Researcher: The site on this gammaproteobacterial integrase DNA-binding domain-containing protein mixes acidic side chains with nonpolar patches across helices, loops and a strand. How can a nanobody cover the greasy parts while giving the charges polar partners?

The target sequence is: MPLTDTAIRNAKPADKARKQFDGGGLYLEVAPSGGKWWRLKYRYGGKEKRLSLGVYPDVPLKDARERRDEARKLLANDIDPSEHRQAQKAAKEDRVANSFEAGAKVTSLHENRSA

The starting nanobody, numbered sequentially rather than by an antibody scheme, is: QVQLVESGGGLVQAGGSLRLSCAASGSISSYNHMGWYRQAPGKQRELVATISSSGSTNYADSVKGRFTISRDNAKNTVYLQMNSLKPEDTAVYYCRHIQFPRRGLPDYWGQGTQVTVSS

Predicted starting complex, target first:
Amino acid sequence: MPLTDTAIRNAKPADKARKQFDGGGLYLEVAPSGGKWWRLKYRYGGKEKRLSLGVYPDVPLKDARERRDEARKLLANDIDPSEHRQAQKAAKEDRVANSFEAGAKVTSLHENRSA
Amino acid sequence: QVQLVESGGGLVQAGGSLRLSCAASGSISSYNHMGWYRQAPGKQRELVATISSSGSTNYADSVKGRFTISRDNAKNTVYLQMNSLKPEDTAVYYCRHIQFPRRGLPDYWGQGTQVTVSS
């Protein structure tokens, strides 16, 4: 049931948004307008949530899978991936506002690393 | 480096209350997650509650409605208010602190504080 590049390219819009799942909660959402969005369906705190992982083709299948895997590492550590993203954005804006551009840094979760 | 110091554990009768504190010191980023985990004898360590820098919380089902996690970001301290305590809440309670630098997930644990609930 995993997605292929051919299936993604050939995905056709319909009257309502359509979902095609790759696994591990990752799916491609095809909007009625034809836009193709990567989403992650996950559970946190007993609630079902979703996270946007980018837009096809700017984010290809391989990169979408990497982003899913990064988010799933956060979940394994009891961290909500959507809240993590919001908090990183807020922290980045605070650093720029307070530090006169003392090096913009990208905070990221490295694959294959453990605490 | 981050150091964590828990306090507030002890012996309490069932139905009673305790308040745990965990003070973080050292090189602490403004964005971090803190939480409480517990380990009873012969069992695996389990999640009790977490709280983000923005104040969002998550609780294990077994403690919902009885325990409240909170934090004071100015003091880098996280609290666990434990009400309606039961003998099954007896465990060593550990504070956890996770930071998000450019690489990795630095993960720090306190030494633990014993909570004993007598029937």

Modeller: All the structures here are computed, and each effect on binding is a model's judgement of the interface, not a measurement.

Researcher: Binder framework aside, N58 in CDR2 rests against target Y44. What does N58Y do?

Modeller: It is predicted to be harmful, and the variant has no reliable placement. A rigid ring may be hard to fit beside Y44 in this arrangement.

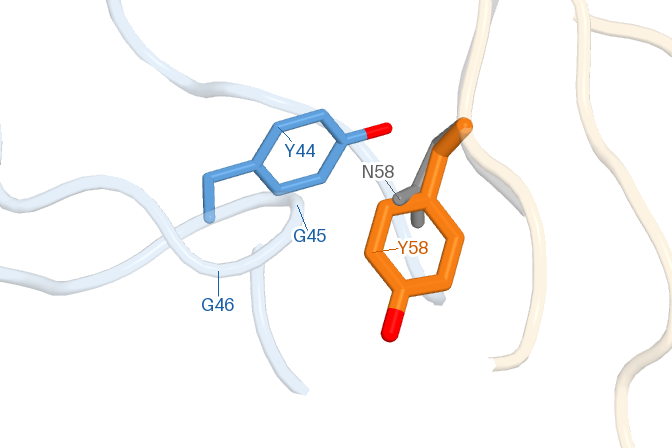
N58Y near target Y44 and G45, with the old side chain gray, the new one orange and target residues blue. Each close-up shows one of several predicted models, with close polar atoms joined by dashes; some don't hold up in repeat predictions, and the text doesn't count them.

Researcher: What about T50S, F100Q and L105R together? T50 grazes target Y44 and D78, while in CDR3, F100 contacts target I79 and H84, and L105 meets L74 and N77.

Modeller: This scores below the parent sequence, the best design so far, and its binding mode is uncertain. Making two hydrophobic contacts polar could explain that, though no edit is isolated.

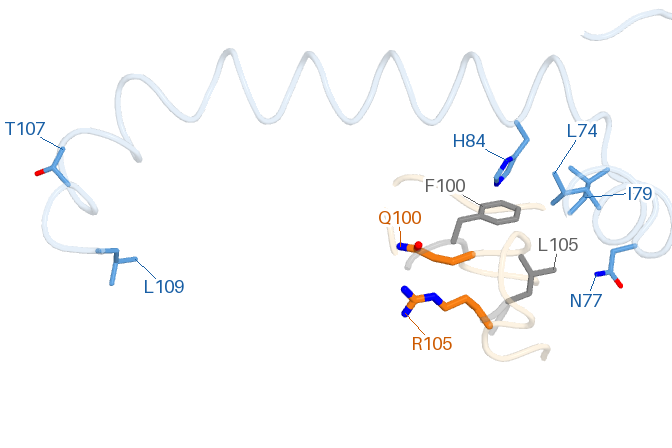
F100Q and L105R near target L74, N77, I79 and H84.

Researcher: G104 in CDR3 has no steady target contact. And G104S?

Modeller: It is predicted to be harmless but no better, so it is not kept. Serine makes no lasting contact either, although the nanobody shifts and its R96 gains a salt bridge with target D78.

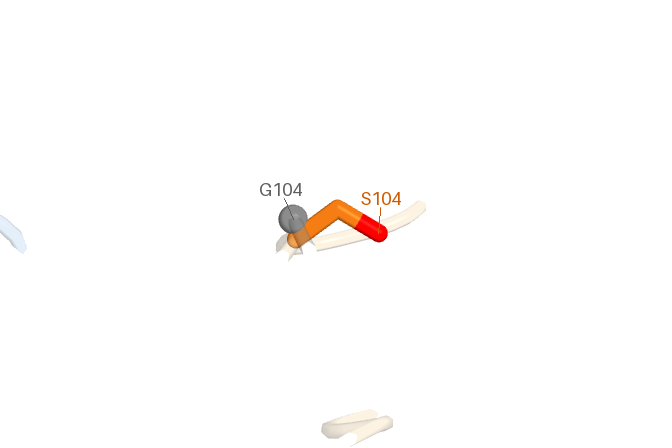
G104S, with no target residue close enough to draw.

Researcher: Suppose G104S comes with S56Y and N58F? S56 hydrogen-bonds to and leans on target E83, and N58 touches Y44.

Modeller: That is predicted to be very damaging, leaving no dependable pose. Since G104S alone is tolerated, the rings are likelier causes, perhaps through crowding or loss of the serine's bond.

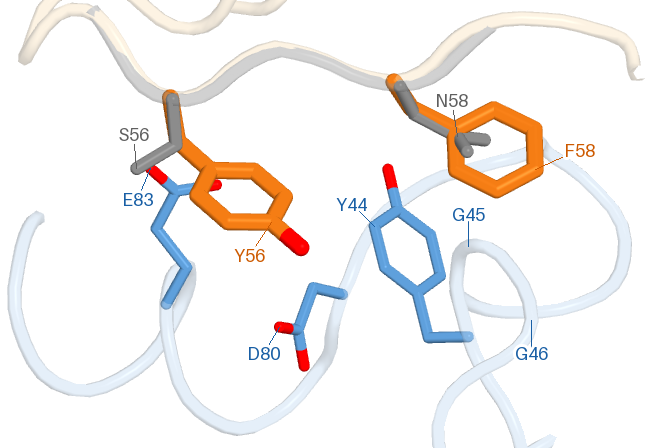
S56Y and N58F near target Y44, D80 and E83.

Researcher: Next come S52R, N58S and R103T. S52 hydrogen-bonds to target E83, N58 contacts Y44, and R103 has no regular partner.

Modeller: The variant scores far below the parent sequence and cannot be placed with confidence. Arginine near an acid looks attractive, but its length may not fit. The other edits could also be responsible.

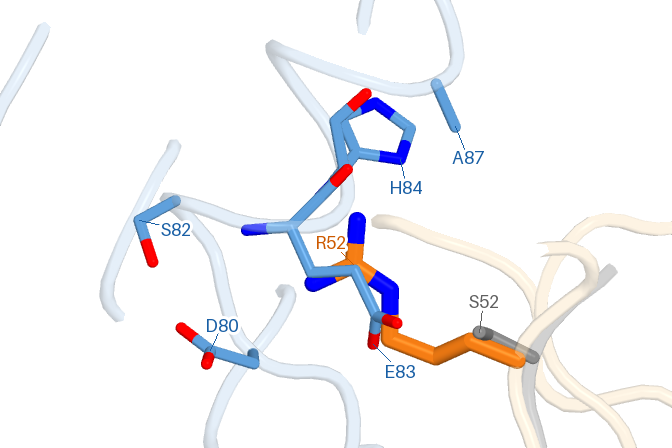
S52R near target D80, E83 and H84.

Researcher: What if that serine, with its bond to target E83, changes alone through S52Y?

Modeller: The edit is predicted to strengthen binding greatly and enters the parent sequence. Y52 lies against target Y44 and E83, hydrogen-bonding to Y44 and the D80 backbone. Its ring probably fills space while its hydroxyl reaches new partners. The nanobody also shifts, moving its CDR1 residue Y31 from target A87 to A91 and D94, with a hydrogen bond to D94.

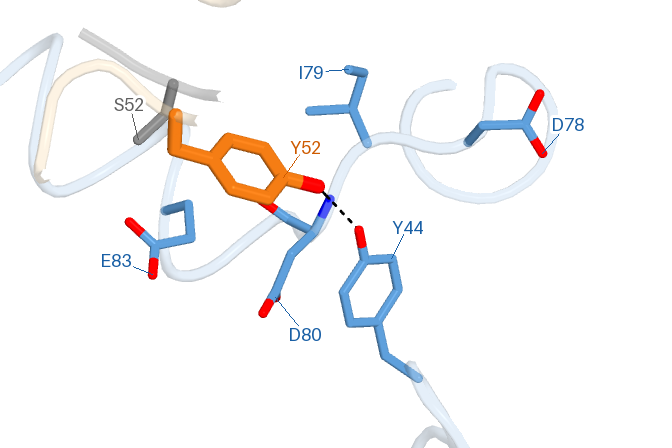
S52Y among target Y44, D80 and E83.

Researcher: How about H33Q, N58M and L105F? H33 in CDR1 now only brushes target I79, E83, H84 and A87. N58 touches and hydrogen-bonds to Y44, and L105 contacts L74 and N77.

Modeller: The combination is predicted to be advantageous, and all three edits carry forward. Q33 bonds to the target's D78 backbone and rests on I79, M58 covers Y44 and G45, and F105 spans K73, L74, N77 and I79. As the pose adjusts, binder Y31 regains A87, R96 forms a salt bridge with D78, and the P101 backbone bonds to Q88. Broader packing plausibly helps, but the credit cannot be divided.

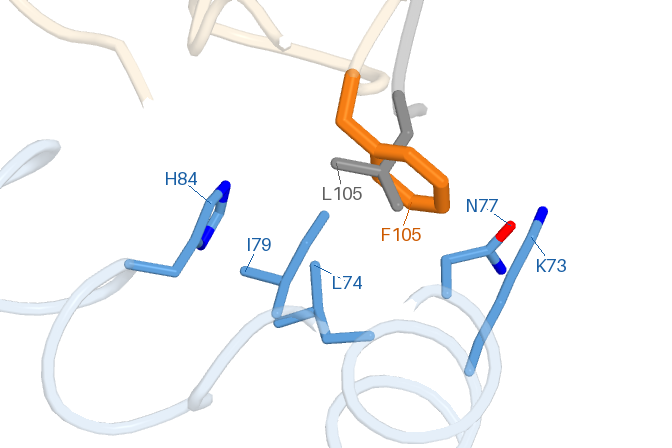
L105F beside target K73, L74, N77 and I79.

Researcher: Y52 links target Y44, D80 and E83. What happens with Y52K?

Modeller: Predicted binding weakens sharply, and no trustworthy pose emerges. Lysine's charge apparently cannot replace the ring and hydroxyl, despite the nearby acids.

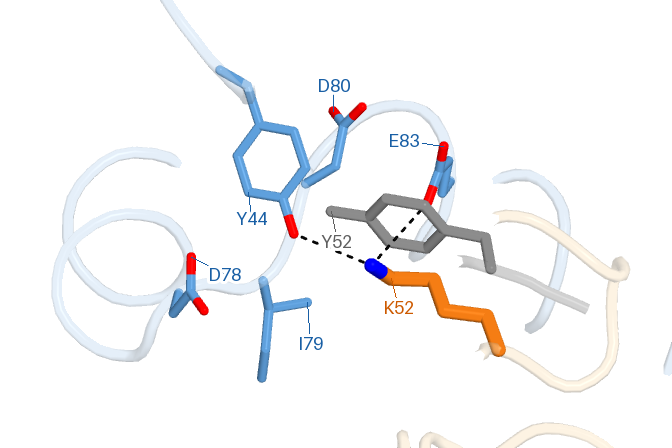
Y52K near target Y44, D80 and E83.

Researcher: Consider T50I, S54T and P101G. T50 skims target Y44, S54 in CDR2 hydrogen-bonds to E83, and the P101 backbone bonds to Q88.

Modeller: Together they are predicted to be harmful. I50 gains contact with target D78 and G101 keeps the Q88 bond, but T54 scarcely reaches E83 and binder Y52 no longer packs against Y44. The branched side chains may disturb the fit of CDR2.

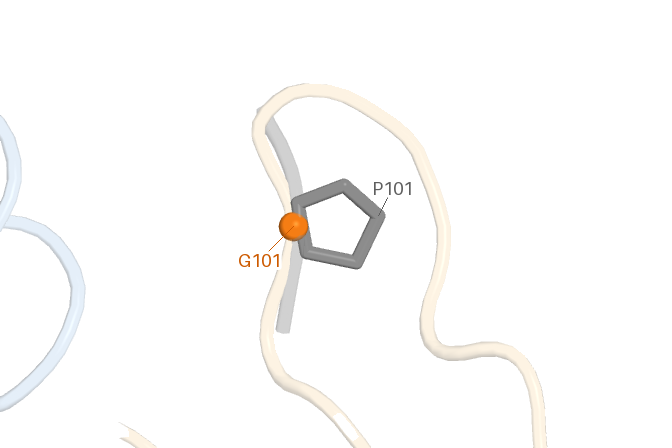
P101G, shown without target residues.

Researcher: And P101G alone, at that backbone contact with target Q88?

Modeller: It is predicted to be tolerated, with no gain, so proline stays. The bond survives, presumably because it needs no particular side chain. That points toward T50I or S54T in the previous variant.

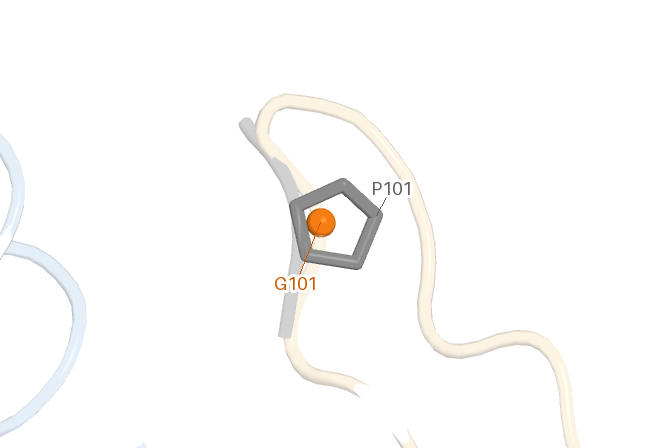
P101G as a single edit, with no target residue near enough to draw.

Researcher: What of Y31F, T50V and Y52R? Y31 lies along target A87, A90, A91 and D94, bonding to D94. T50 grazes Y44, and Y52 joins Y44, D80 and E83.

Modeller: They score far below the parent sequence, with the placement unresolved. Both tyrosine hydroxyls disappear, and position 52 again trades its ring for a charge. Either change could matter, as could T50V.

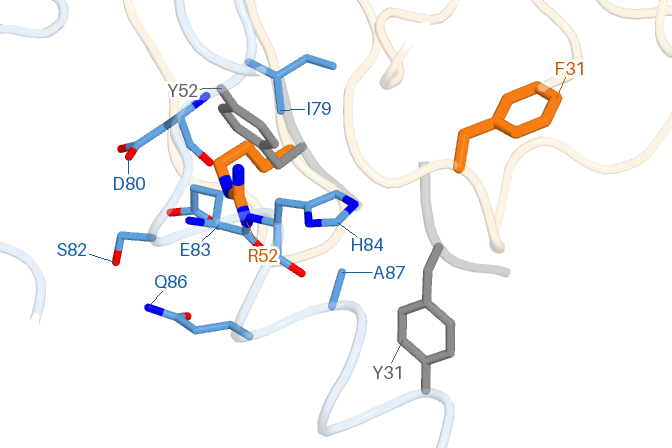
Y52R and Y31F near target D80, E83 and A87.

Researcher: S54 donates a hydrogen bond to target E83. How does S54K fare?

Modeller: It is predicted to be severely damaging. Lysine finds no steady partner, the nanobody shifts, and its Y52 loses packing against target Y44. A short hydroxyl seems to suit this spacing better than a long, charged chain.

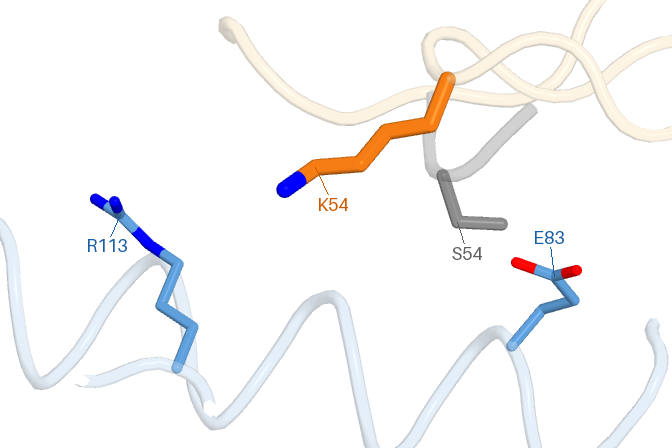
S54K with target E83 and R113.

Researcher: Take Y31I, P101N and F105Y. Y31 contacts the target helix from A87 to D94, P101 bonds to Q88, and F105 covers K73, L74, N77 and I79.

Modeller: This set is predicted to weaken binding substantially. I31 keeps the target's alanines but loses D94, N101 hardly meets Q88, and Y105 retains only L74 and I79. In the shifted pose, binder Q33 comes off I79 and Y52 off Y44. These scattered losses probably add up.

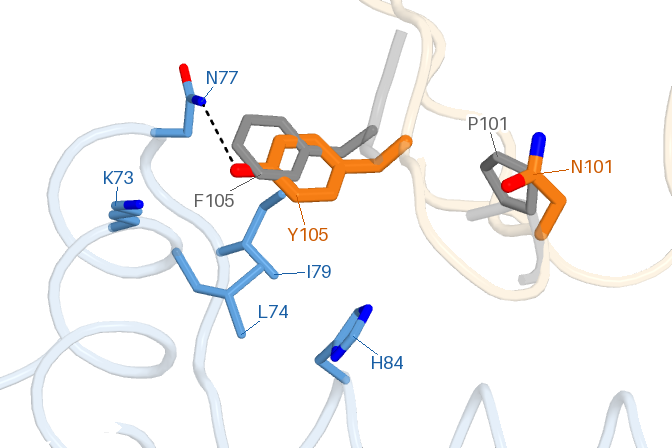
F105Y and P101N near target K73, L74, N77 and I79.

Researcher: R96 in CDR3 pairs with target D78 and bonds to the N77 backbone. What does R96G give?

Modeller: It scores far below the parent sequence and yields no credible pose. Glycine can supply neither interaction, so this arginine looks like an anchor, though added flexibility might also hurt.

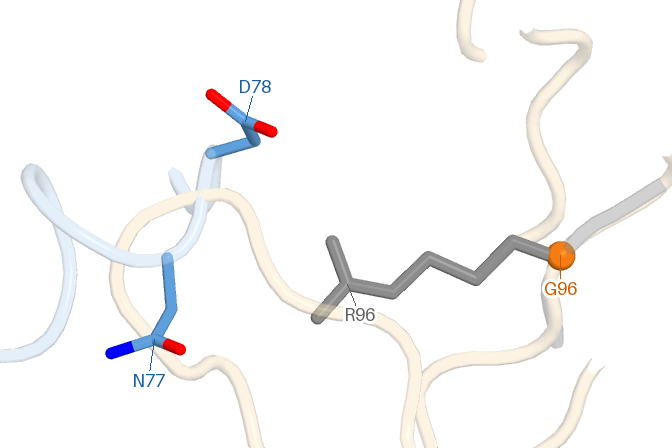
R96G beside target N77 and D78.

Researcher: And Y31W, S54G and R96V? The old residues engage, respectively, the target's A87 to D94 stretch, E83, and N77 with D78.

Modeller: The prediction is strongly harmful, again without a settled placement. Valine cannot form the salt bridge, which fits the R96G result, but S54G removes a hydroxyl too. Tryptophan's own effect remains unknown.

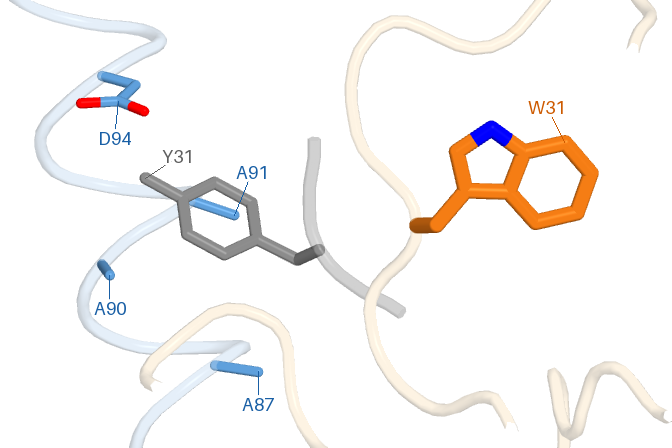
Y31W near target A87, A90, A91 and D94.

Researcher: What about S56T, F100T and R102K? S56 bonds to target E83, F100 sits against I79, H84 and A87, and R102 touches the similarly charged R95.

Modeller: They are predicted to be highly damaging. T56 keeps its bond and K102 leaves target R95, but T100 holds only H84. Binder R96 loses its salt bridge, and P101 swaps its bond for packing on Q88 and A91. Losing the phenyl ring may outweigh any relief from repulsion.

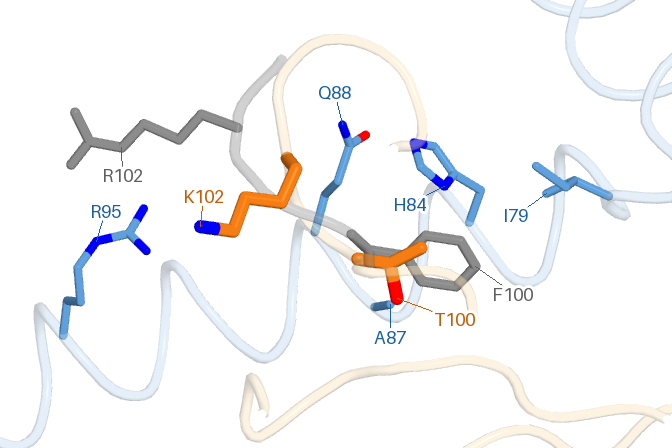
F100T and R102K near target I79, H84, A87 and R95.

Researcher: What does F100Q do by itself at that patch of target I79, H84 and A87?

Modeller: Predicted binding falls steeply. Glutamine makes only glancing contact with all three, and the pose moves. The patch seems to need a broad nonpolar face, consistent with both earlier variants at this position.

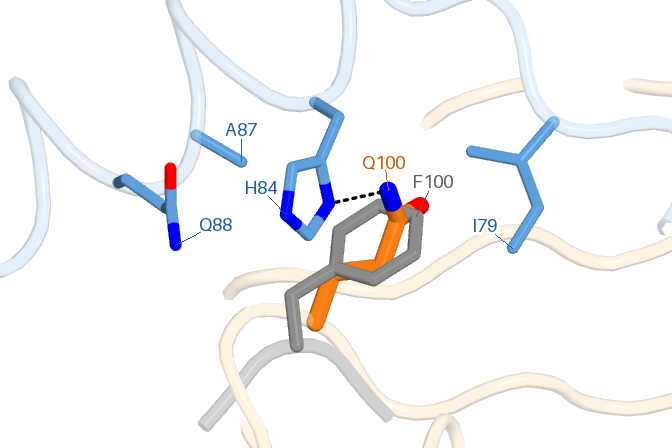
F100Q beside target I79, H84 and A87.

Researcher: And Y52I, where tyrosine connects target Y44, D80 and E83?

Modeller: It scores well below the parent sequence. Isoleucine touches only target E83. The pose shifts, and although binder R96 gains a hydrogen bond to N77, Y31 loses its packing on D94. Hydrophobicity alone appears insufficient without tyrosine's reach and hydroxyl.

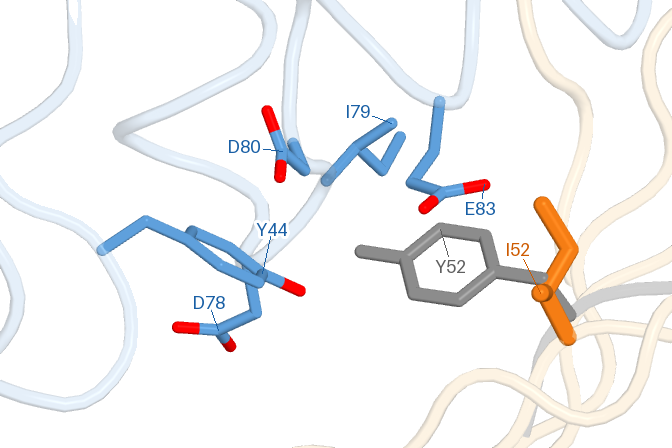
Y52I near target Y44, D80 and E83.

Researcher: Which design comes out best overall?

Modeller: The one carrying H33Q, S52Y, N58M and L105F, which scores far above the start and has a confidently predicted interface.

Its sequence is: QVQLVESGGGLVQAGGSLRLSCAASGSISSYNQMGWYRQAPGKQRELVATIYSSGSTMYADSVKGRFTISRDNAKNTVYLQMNSLKPEDTAVYYCRHIQFPRRGFPDYWGQGTQVTVSS

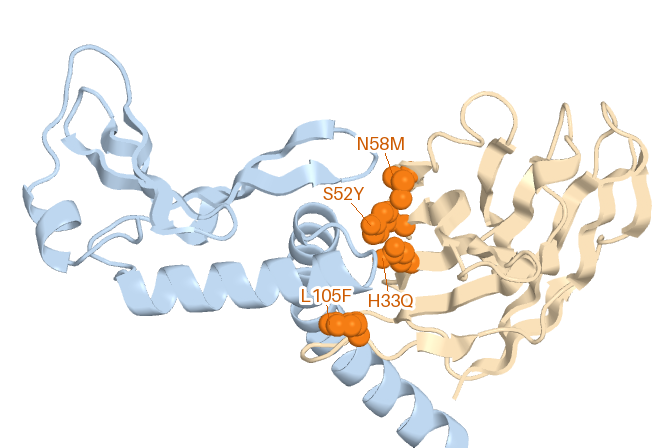
The final complex, with the target pale blue, the binder pale orange and changed side chains as orange spheres.

Researcher: So what does this target want from a binder?

Modeller: The predictions favor tyrosine at binder position 52 to bridge target Y44, D80 and E83, arginine at 96 for N77 and D78, and phenylalanine at 100 over I79, H84 and A87. Small hydroxyl side chains at 54 and 56 serve E83, with serine favored at 54. Y31, Q33, M58 and F105 extend the interface, although their individual contributions are unresolved. Framework Y37 and L47 meet target D78, and I98 covers I79, but these go untested.

The predictions argue against lysine at 52 or 54, isoleucine at 52, polar replacements at 100, removing R96 and, in the starting pose at least, a ring at 58. Acidic as this site is, positive charge appears useful only where it is positioned to meet a partner.